# A nanobody for the helical face of gluconokinase

How can a binder cover exposed hydrocarbon while also satisfying the polar groups around it? This site on gluconokinase from Pseudomonadota mixes isoleucines and a tyrosine with serines, acids and an arginine, mostly on helices. Burying the greasy parts is generally favorable, but burying a polar group without a partner has a cost.

Target sequence: MAKALQLIVMGVSGCGKSTVAEALAKHFGYPYLEGDSYHSIANIDKMRRGQPLNDDDRQGWLETLNSLLKKQTGGVVLSCSALKPLYRTILCDGISNPVFVYLKGDFDTILTRLQTREGHFFQGQAMLQSQFDTLIEPTGNNVITVDIRLSISEIVTQVAKELSKR

Starting nanobody: QVQLVETGGGLVQAGGSLRLSCATSGFDLEEYASGWYRQAPGKERELVASINIIGTTEYADSVKGRFTISRDNAKNTISLEMNSLKPDDTAVYYCNIASAKRYGESNWGQGTQVTVSS

In silico complex, binder last:
């Protein structure tokens, strides 16, 4: 792999974005950016009240993430749900080598993981359903889809192999 | 122990200026989004200015162009410069912080009163 890449690890809540993104960052020697860390206080306040963010709320957050990606002088791995094509377009504006790593799992698999690991959160099943309702699965040559049932090492191996073909 | 202490309020004539300061302790300020809120009598507390982890600011329409939020991580302070003050800006002003990762903590201080006379 000769080119530096901007990897965006995406998927619904509970699919393992942070774990996979950290492992990919380690594998490639890239910095890791946790996308949820960059929300405005207004967005955090809204989410604390149990209110979903709309597209206008996400615009500023996604623009912040885009500016962070543009500041990277080499490769980078970002975790971000990126559930709609509009969001992915904002993230990639002016980015030379964007690749989405889509962590695909069905509702029941992810719900089971959330219930096992986190216990009873107020936003468990209803929040997951909202994310699946919002998700428009990414397609195209810049998307690597991986099955979340694979181990972390299997996912990293598959992503690295797919990237070597490009 | 997380603490937020607001200072700098007072009585000011319309058109005047004030600078509020928020002293923070007990946490690493640079890991949090920060904001200034205000609450007038009989109204809900509202966010008037915010600054995210990387320094991007946002303002309520009512204060745009008149208020400036800033943050000094080395001094653990969050500041609000208020210019061209109007009677409608009269309220108790509060600072606060938030993080998506540390959901649920709210550490409201006593606030600082700003009174703008006509």
């Amino acid at each position: 792999m000769a080119k530096a890449l901007q990897l965006i690890v995406m998927g619904v809540s509970g699919c393992g974005k942070s774990t996979v993104a950290e492992a990919l960052a380690k594998h490639f020697g890239y910095p890791y950016l946790e996308g949820d860390s960059y929300h405005s206080i207004a967005n955090i306040d809204k989410m604390r009240r149990g209110q979903p963010l709309n597209d206008d709320d996400r615009q500023g957050w996604l623009e912040t993430l885009n500016s962070l990606l543009k500041k990277q002088t080499g490769g980078v791995v970002l975790s971000c749900s990126a559930l709609k094509p509009l969001y992915r377009t904002i993230l990639c504006d002016g980015i030379s080598n964007p690749v989405f790593v889509y962590l695909k799992g069905d509702f029941d698999t992810i719900l089971t993981r959330l219930q096992t690991r986190e216990g009873h959160f107020f936003q468990g099943q209803a929040m997951l359903q909202s994310q699946f309702d919002t998700l428009i699965e990414p397609t195209g040559n810049n998307v690597i889809t991986v099955d979340i049932r694979l181990s972390i090492s299997e996912i990293v191996t598959q992503v690295a192999k797919e990237l070597s073909k490009r | 122990q997380v603490q937020l202490v607001e200072t700098g309020g007072g009585l000011v004539q319309a058109g005047g200026s004030l600078r509020l300061s928020c002293a923070t302790s007990g946490f690493d300020l640079e890991e949090y989004a920060s904001g200034w809120y205000r609450q007038a009598p009989g109204k809900e507390r509202e966010l008037v200015a915010s600054i995210n982890i990387i320094g991007t600011t946002e303002y309520a329409d009512s204060v745009k162009g008149r208020f400036t939020i800033s943050r000094d991580n080395a001094k653990n302070t969050i500041s609000l410069e208020m210019n061209s003050l109007k009677p409608d800006d009269t309220a108790v002003y509060y600072c606060n912080i938030a993080s998506a990762k540390r959901y649920g903590e709210s550490n409201w201080g006593q606030g600082t009163q700003v009174t703008v006379s006509s």

Every structure and outcome here is computed, so even a believable effect on binding remains a prediction. Numbering runs sequentially along each chain and follows no antibody scheme.

At the start, the binder surrounds target Ile41 with Ala33 from its CDR1 loop, Ser50 from CDR2, Ala98 from CDR3, and framework residues Tyr37 and Leu47. Binder Tyr37 also hydrogen-bonds to target Asp45. Each step mutates the parent sequence, meaning the best nanobody so far, and is compared with it.

## The CDR3 and CDR2 loops

Step 1. What happens with S99D + A100V in CDR3?

Prediction: The pair scores below the parent sequence and is dropped. Val100 rests against target Asp36 and Ile44, which alanine only grazes, while Asp99, like serine, hardly reaches target Arg48. Binder Ile54 also leaves target Tyr38. An acid without a firm partner may offset the added packing, but the two effects cannot be separated.

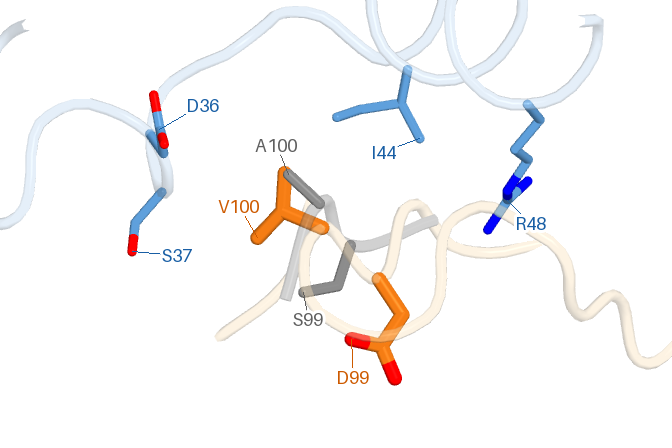
S99D + A100V near target Asp36, Ile44 and Arg48, with old side chains gray, new ones orange and target residues blue. These views use one predicted model apiece and draw its polar contacts as dashes; the description keeps to bonds found in a majority of the models.

Step 2. How does Y103Q, also in CDR3, fare?

Prediction: It scores level with the parent sequence, which stays. Tyrosine and glutamine both merely brush target Arg48, so the ring seems to contribute little here.

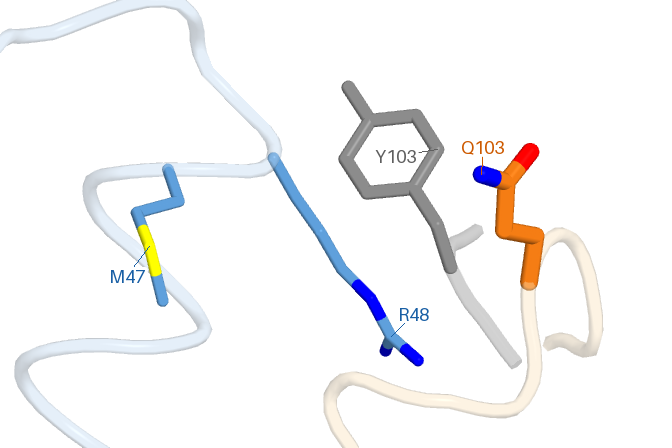
Y103Q beside target Met47 and Arg48.

Step 3. What does I54F do in CDR2?

Prediction: It scores far below the parent sequence and is discarded. Ile54 lies against target Tyr38 and Thr64, whereas the variant has no reliable docked arrangement. A rigid ring may be too bulky for that space.

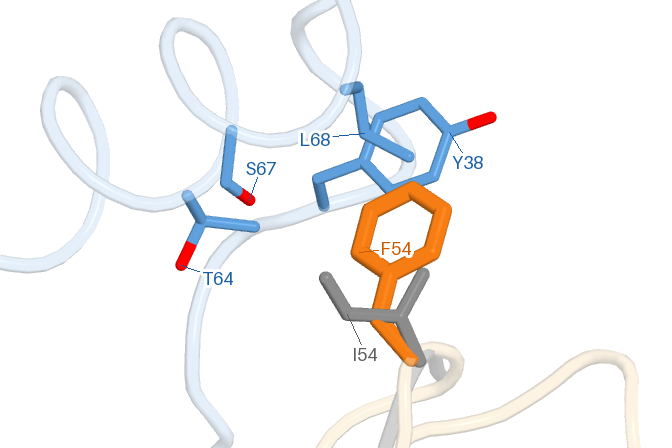
I54F overlaid on the parent's pose, near target Tyr38, Thr64, Ser67 and Leu68.

Step 4. Does the CDR3 charge reversal E105R matter?

Prediction: The variant scores about even, so the parent sequence stands. Neither side chain holds a contact with the target, which probably explains the indifference to charge. Elsewhere, binder Asn52 gains a hydrogen bond to target Thr64, and binder Ser50 eases off target Ile41.

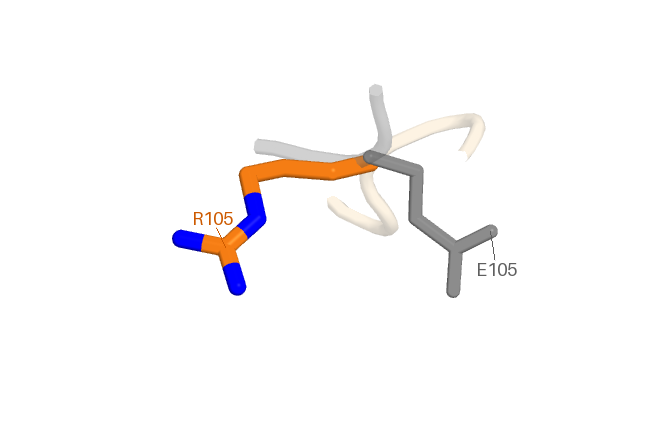
E105R, with no target residue close enough to draw.

Step 5. What comes of I53R in CDR2?

Prediction: This mutation scores above the parent sequence and is carried forward. Isoleucine only leans on target Ser37 and Tyr38. Arginine still packs against the tyrosine and adds a hydrogen bond to the serine, so its long stem and polar tip appear to suit this mixed patch. Binder Asn52 also bonds to target Thr64, and binder Tyr103 settles on target Met47.

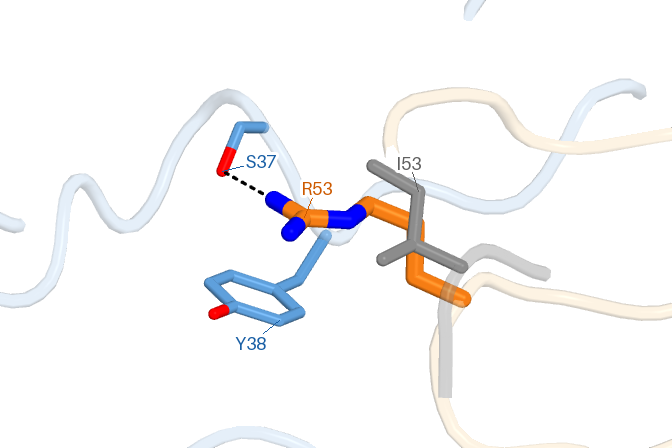
I53R beside target Ser37 and Tyr38.

Step 6. And N52S, one position earlier?

Prediction: The variant falls far below the parent sequence and is set aside. Asn52 hydrogen-bonds to target Thr64, while the shorter serine makes no lasting contact, and a new salt bridge from binder Lys101 to target Glu34 does not compensate. Lost reach is a plausible cause, though the same hydrogen bond brings no net gain in step 4.

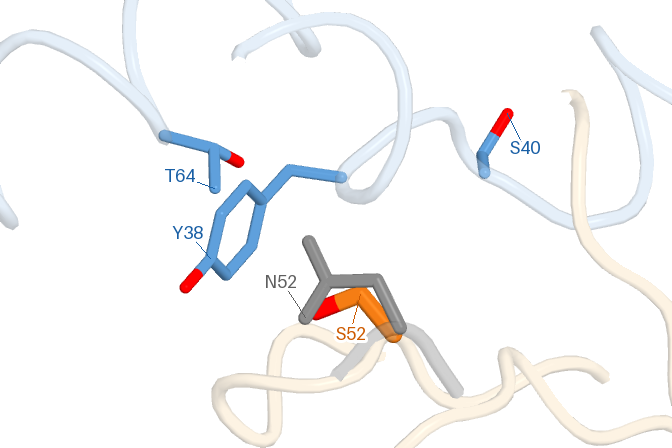
N52S near target Tyr38, Ser40 and Thr64.

## Around target Ile41 and Ile44

Step 7. How does S50V + A100Q, spanning CDR2 and CDR3, turn out?

Prediction: It scores far below the parent sequence and is not kept. Beforehand, binder Ser50 skims target Ile41 and binder Ala100 sits on target Asp36. Afterwards, the model cannot place the nanobody with confidence, so no contacts reveal which mutation is responsible.

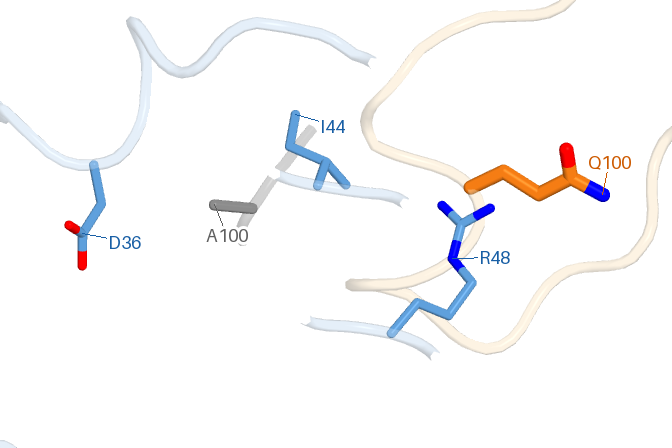
A100Q overlaid on the parent's pose, near target Asp36, Ile44 and Arg48.

Step 8. What about S50P + A98P in the same loops?

Prediction: These prolines score far below the parent sequence and are dropped. Binder Ala98 normally nestles against target Ile41 and Ile44, with Ser50 just reaching Ile41, but this variant finds no dependable pose. Proline restricts the backbone and removes its amide hydrogen, so either substitution could distort the binding surface.

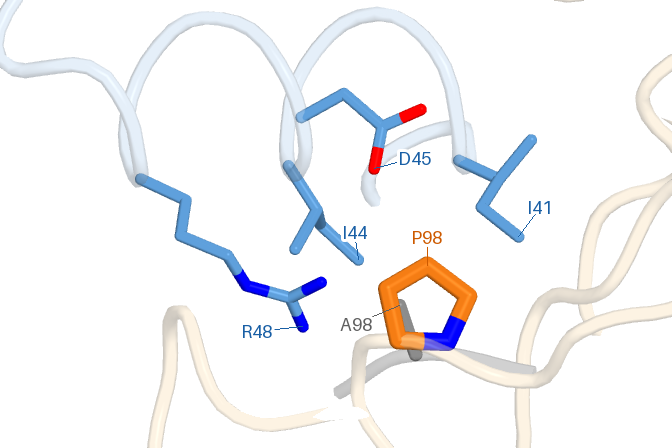
A98P overlaid on the parent's pose, near target Ile41, Ile44, Asp45 and Arg48.

Step 9. What follows from S34A + A100M + K101R, across CDR1 and CDR3?

Prediction: The trio scores above the parent sequence and replaces it. Where Ala100 meets only target Asp36, Met100 also reaches His39, Ile44 and Met47, a nonpolar stretch that should suit a flexible, greasy chain. Binder Ala34 grazes target Ile41 as serine does, and binder Arg101 gives up lysine's contact with target Glu34. Methionine makes the most visible addition, but it is not tested alone.

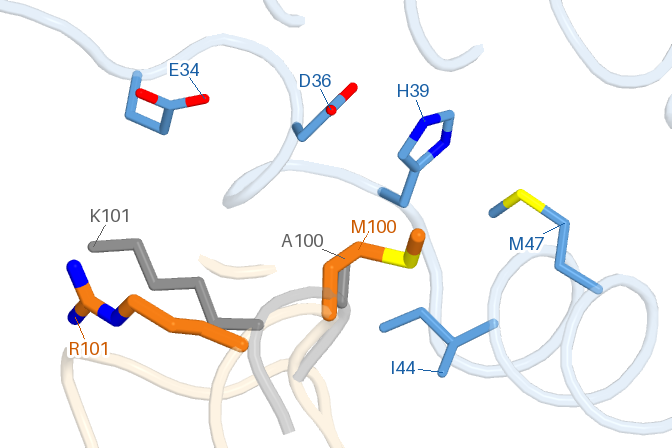
A100M and K101R near target Glu34, Asp36, His39, Ile44 and Met47.

Step 10. How does CDR3 respond to S99N + G104N?

Prediction: The result scores above the parent sequence, and both mutations are kept. Ser99 only skirts target Ile44, whereas Asn99 packs against target Ser37. Asn104 meets target Arg48, where glycine has no steady contact. Binder Arg101 now forms a salt bridge with target Glu34 and a hydrogen bond to target Ser18, while binder Tyr103 releases Arg48 and Met100 releases target Asp36. The benefit may come from the loop resettling as a whole.

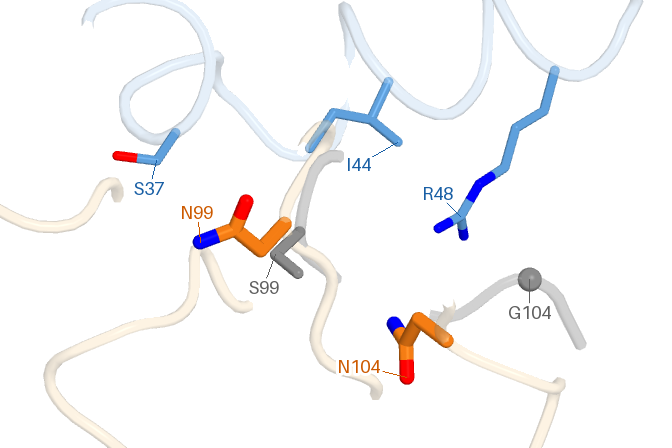
S99N + G104N near target Ser37, Ile44 and Arg48.

## The target Ser37 patch and its neighbors

Step 11. What does R53L + I54L + M100E do across CDR2 and CDR3?

Prediction: The combination scores far below the parent sequence and is discarded. Leu53 stays on target Tyr38 but cannot make arginine's hydrogen bonds to the side chain and backbone of target Ser37. Leu54 covers target Tyr38, Thr64 and Leu68 just as isoleucine does. Glu100 loses target Met47 and brings a negative charge against target Asp36. Both the missing bonds and charge repulsion could contribute.

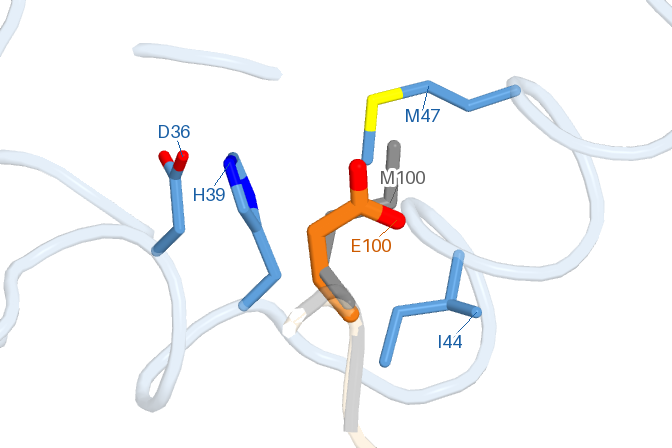
M100E near target Asp36, His39, Ile44 and Met47.

Step 12. What happens with R53F by itself?

Prediction: Phenylalanine scores far below the parent sequence, so arginine stays. The ring contacts target Ser37 and Tyr38 but offers no hydrogen bond. Binder Ile54 also slips off Tyr38, and binder Arg101 loses its bond to target Ser18. Covering this patch seems a poor substitute for bonding to it.

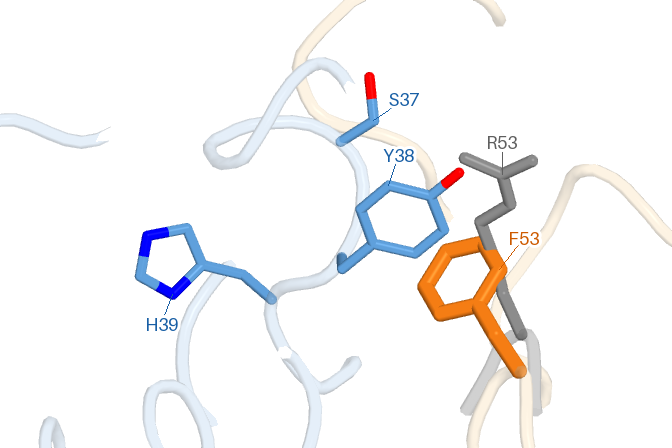
R53F beside target Ser37, Tyr38 and His39.

Step 13. How does G35Y + N96D, in CDR1 and CDR3, fare?

Prediction: The pair lands far below the parent sequence and is dropped. Both original residues sit just within reach of target Ile41, and the variant yields no trustworthy complex. Tyrosine may crowd the space that glycine leaves open, and aspartate puts charge near a hydrophobic side chain.

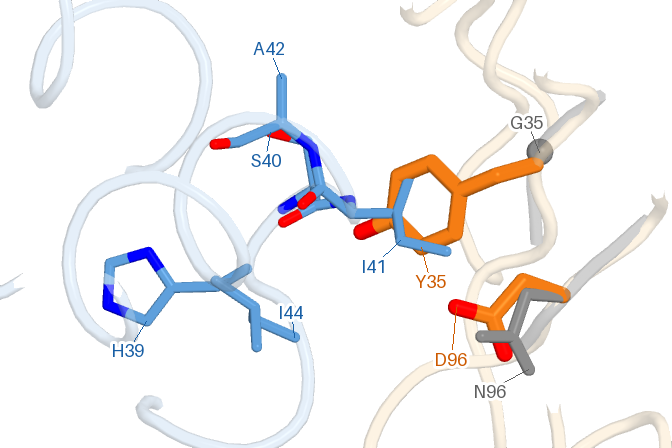
G35Y + N96D overlaid on the parent's pose, near target Ser40, Ile41, Ala42 and Ile44.

Step 14. What does R53I, a return to the starting residue, do?

Prediction: It scores below the parent sequence and is not kept. Isoleucine packs against target Ser37 and Tyr38 without arginine's hydrogen bonds, and binder Asn52 loses its bond to target Thr64. This mirrors step 5, suggesting that the polar tip still matters with the altered CDR3.

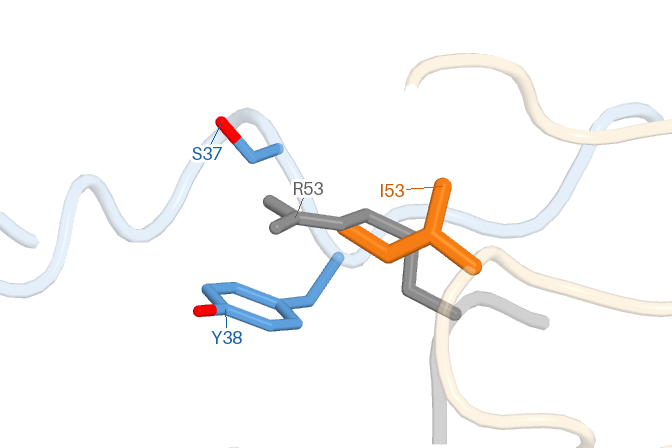
R53I beside target Ser37 and Tyr38.

Step 15. What about N96D alone?

Prediction: This scores below the parent sequence, which remains in place. Aspartate grazes target Ile41 much as asparagine does, but binder Asn99 leaves target Ser37 and binder Arg101 loses its bond to target Ser18. The added charge may unsettle CDR3. The steeper fall in step 13 suggests that binder Tyr35 carries a further cost.

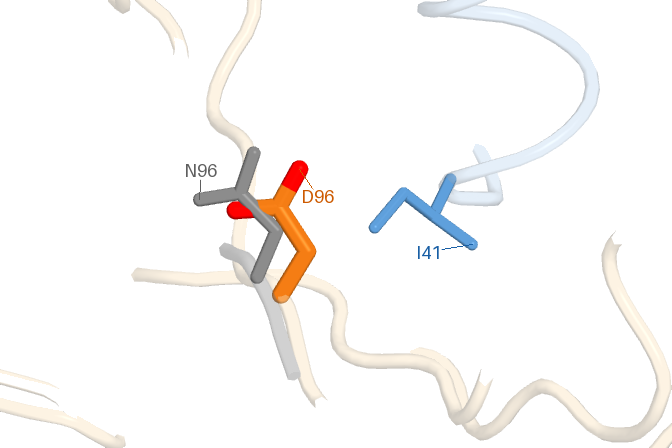
N96D beside target Ile41.

Step 16. What comes of R53L + R101K, in CDR2 and CDR3?

Prediction: Together they score far below the parent sequence and are discarded. Leu53 again keeps target Tyr38 but forfeits the bonds to target Ser37. Lys101 only rests on target Glu34, without arginine's salt bridge, its bond to target Ser18 or its packing on target Asp36 and Ser37. Steps 12 and 14 make position 53 a likely contributor.

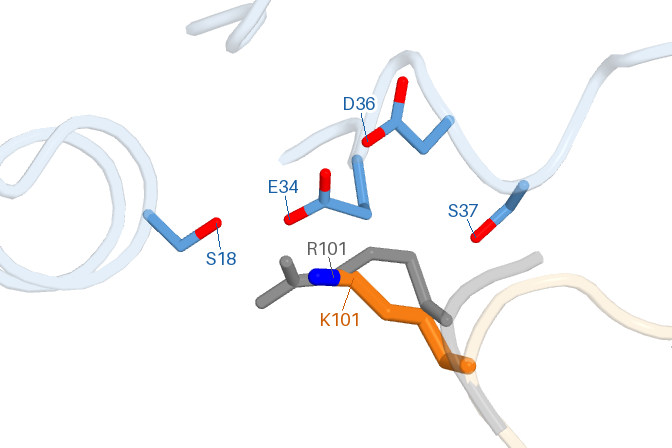
R101K near target Ser18, Glu34, Asp36 and Ser37.

Step 17. How does A34G + R101L, in CDR1 and CDR3, compare?

Prediction: It scores on a par with the parent sequence, which is retained. Binder Gly34 brushes target Ile41 as alanine does. Leu101 loses the salt bridge and hydrogen bond but still packs against target Glu34, Asp36 and Ser37. Unless glycine hides a loss, covering this surface may matter more than pairing charges.

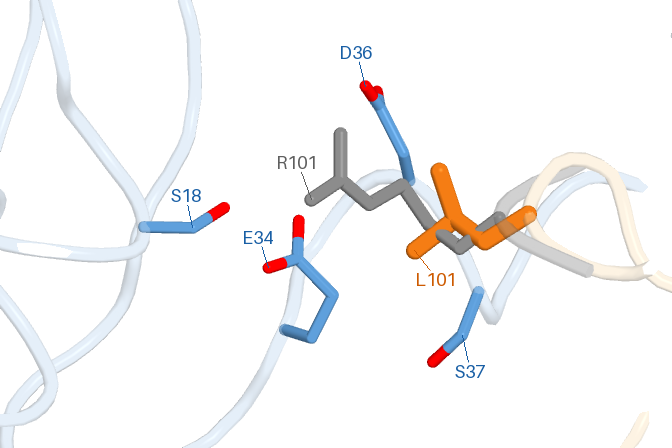
R101L near target Ser18, Glu34, Asp36 and Ser37.

## The whole interface

The best design comes from step 10 and carries S34A + I53R + S99N + A100M + K101R + G104N. It scores far above the starting nanobody, with a confidently modelled interface.

Final sequence: QVQLVETGGGLVQAGGSLRLSCATSGFDLEEYAAGWYRQAPGKERELVASINRIGTTEYADSVKGRFTISRDNAKNTISLEMNSLKPDDTAVYYCNIANMRRYNESNWGQGTQVTVSS

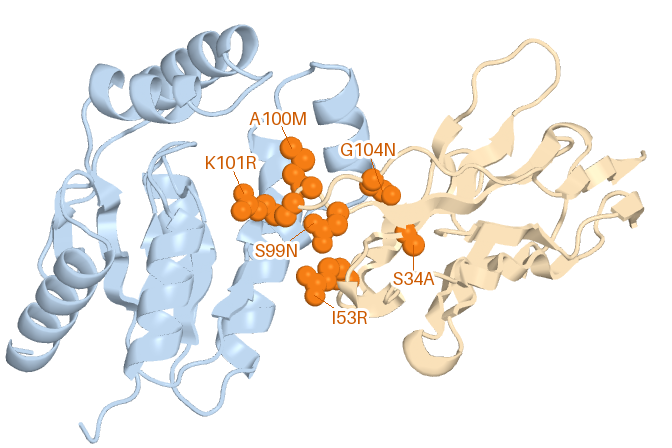
The final complex, with the target pale blue, the binder pale orange and side chains that differ from the start as orange spheres.

The predictions favor keeping target Ile41 enclosed by binder Ala33, Tyr37, Leu47 and Ala98, with Tyr37 bonded to target Asp45. In CDR2, they favor Asn52 reaching target Thr64, an arginine at 53 that bonds to target Ser37 while lying on Tyr38, and an aliphatic residue at 54 against target Tyr38, Thr64 and Leu68.

In CDR3, the favored combination has Met100 across target His39, Ile44 and Met47, with asparagines at 99 and 104 meeting target Ser37 and Arg48, though none is tested singly. Position 101 appears to accept arginine or leucine over target Glu34, Asp36 and Ser37.

The predictions disfavor purely hydrophobic residues at binder position 53, serine at 52, phenylalanine at 54 and aspartate at 96. On the weaker evidence of combined mutations, they also discourage acids at 99 and 100, and prolines or added bulk around target Ile41.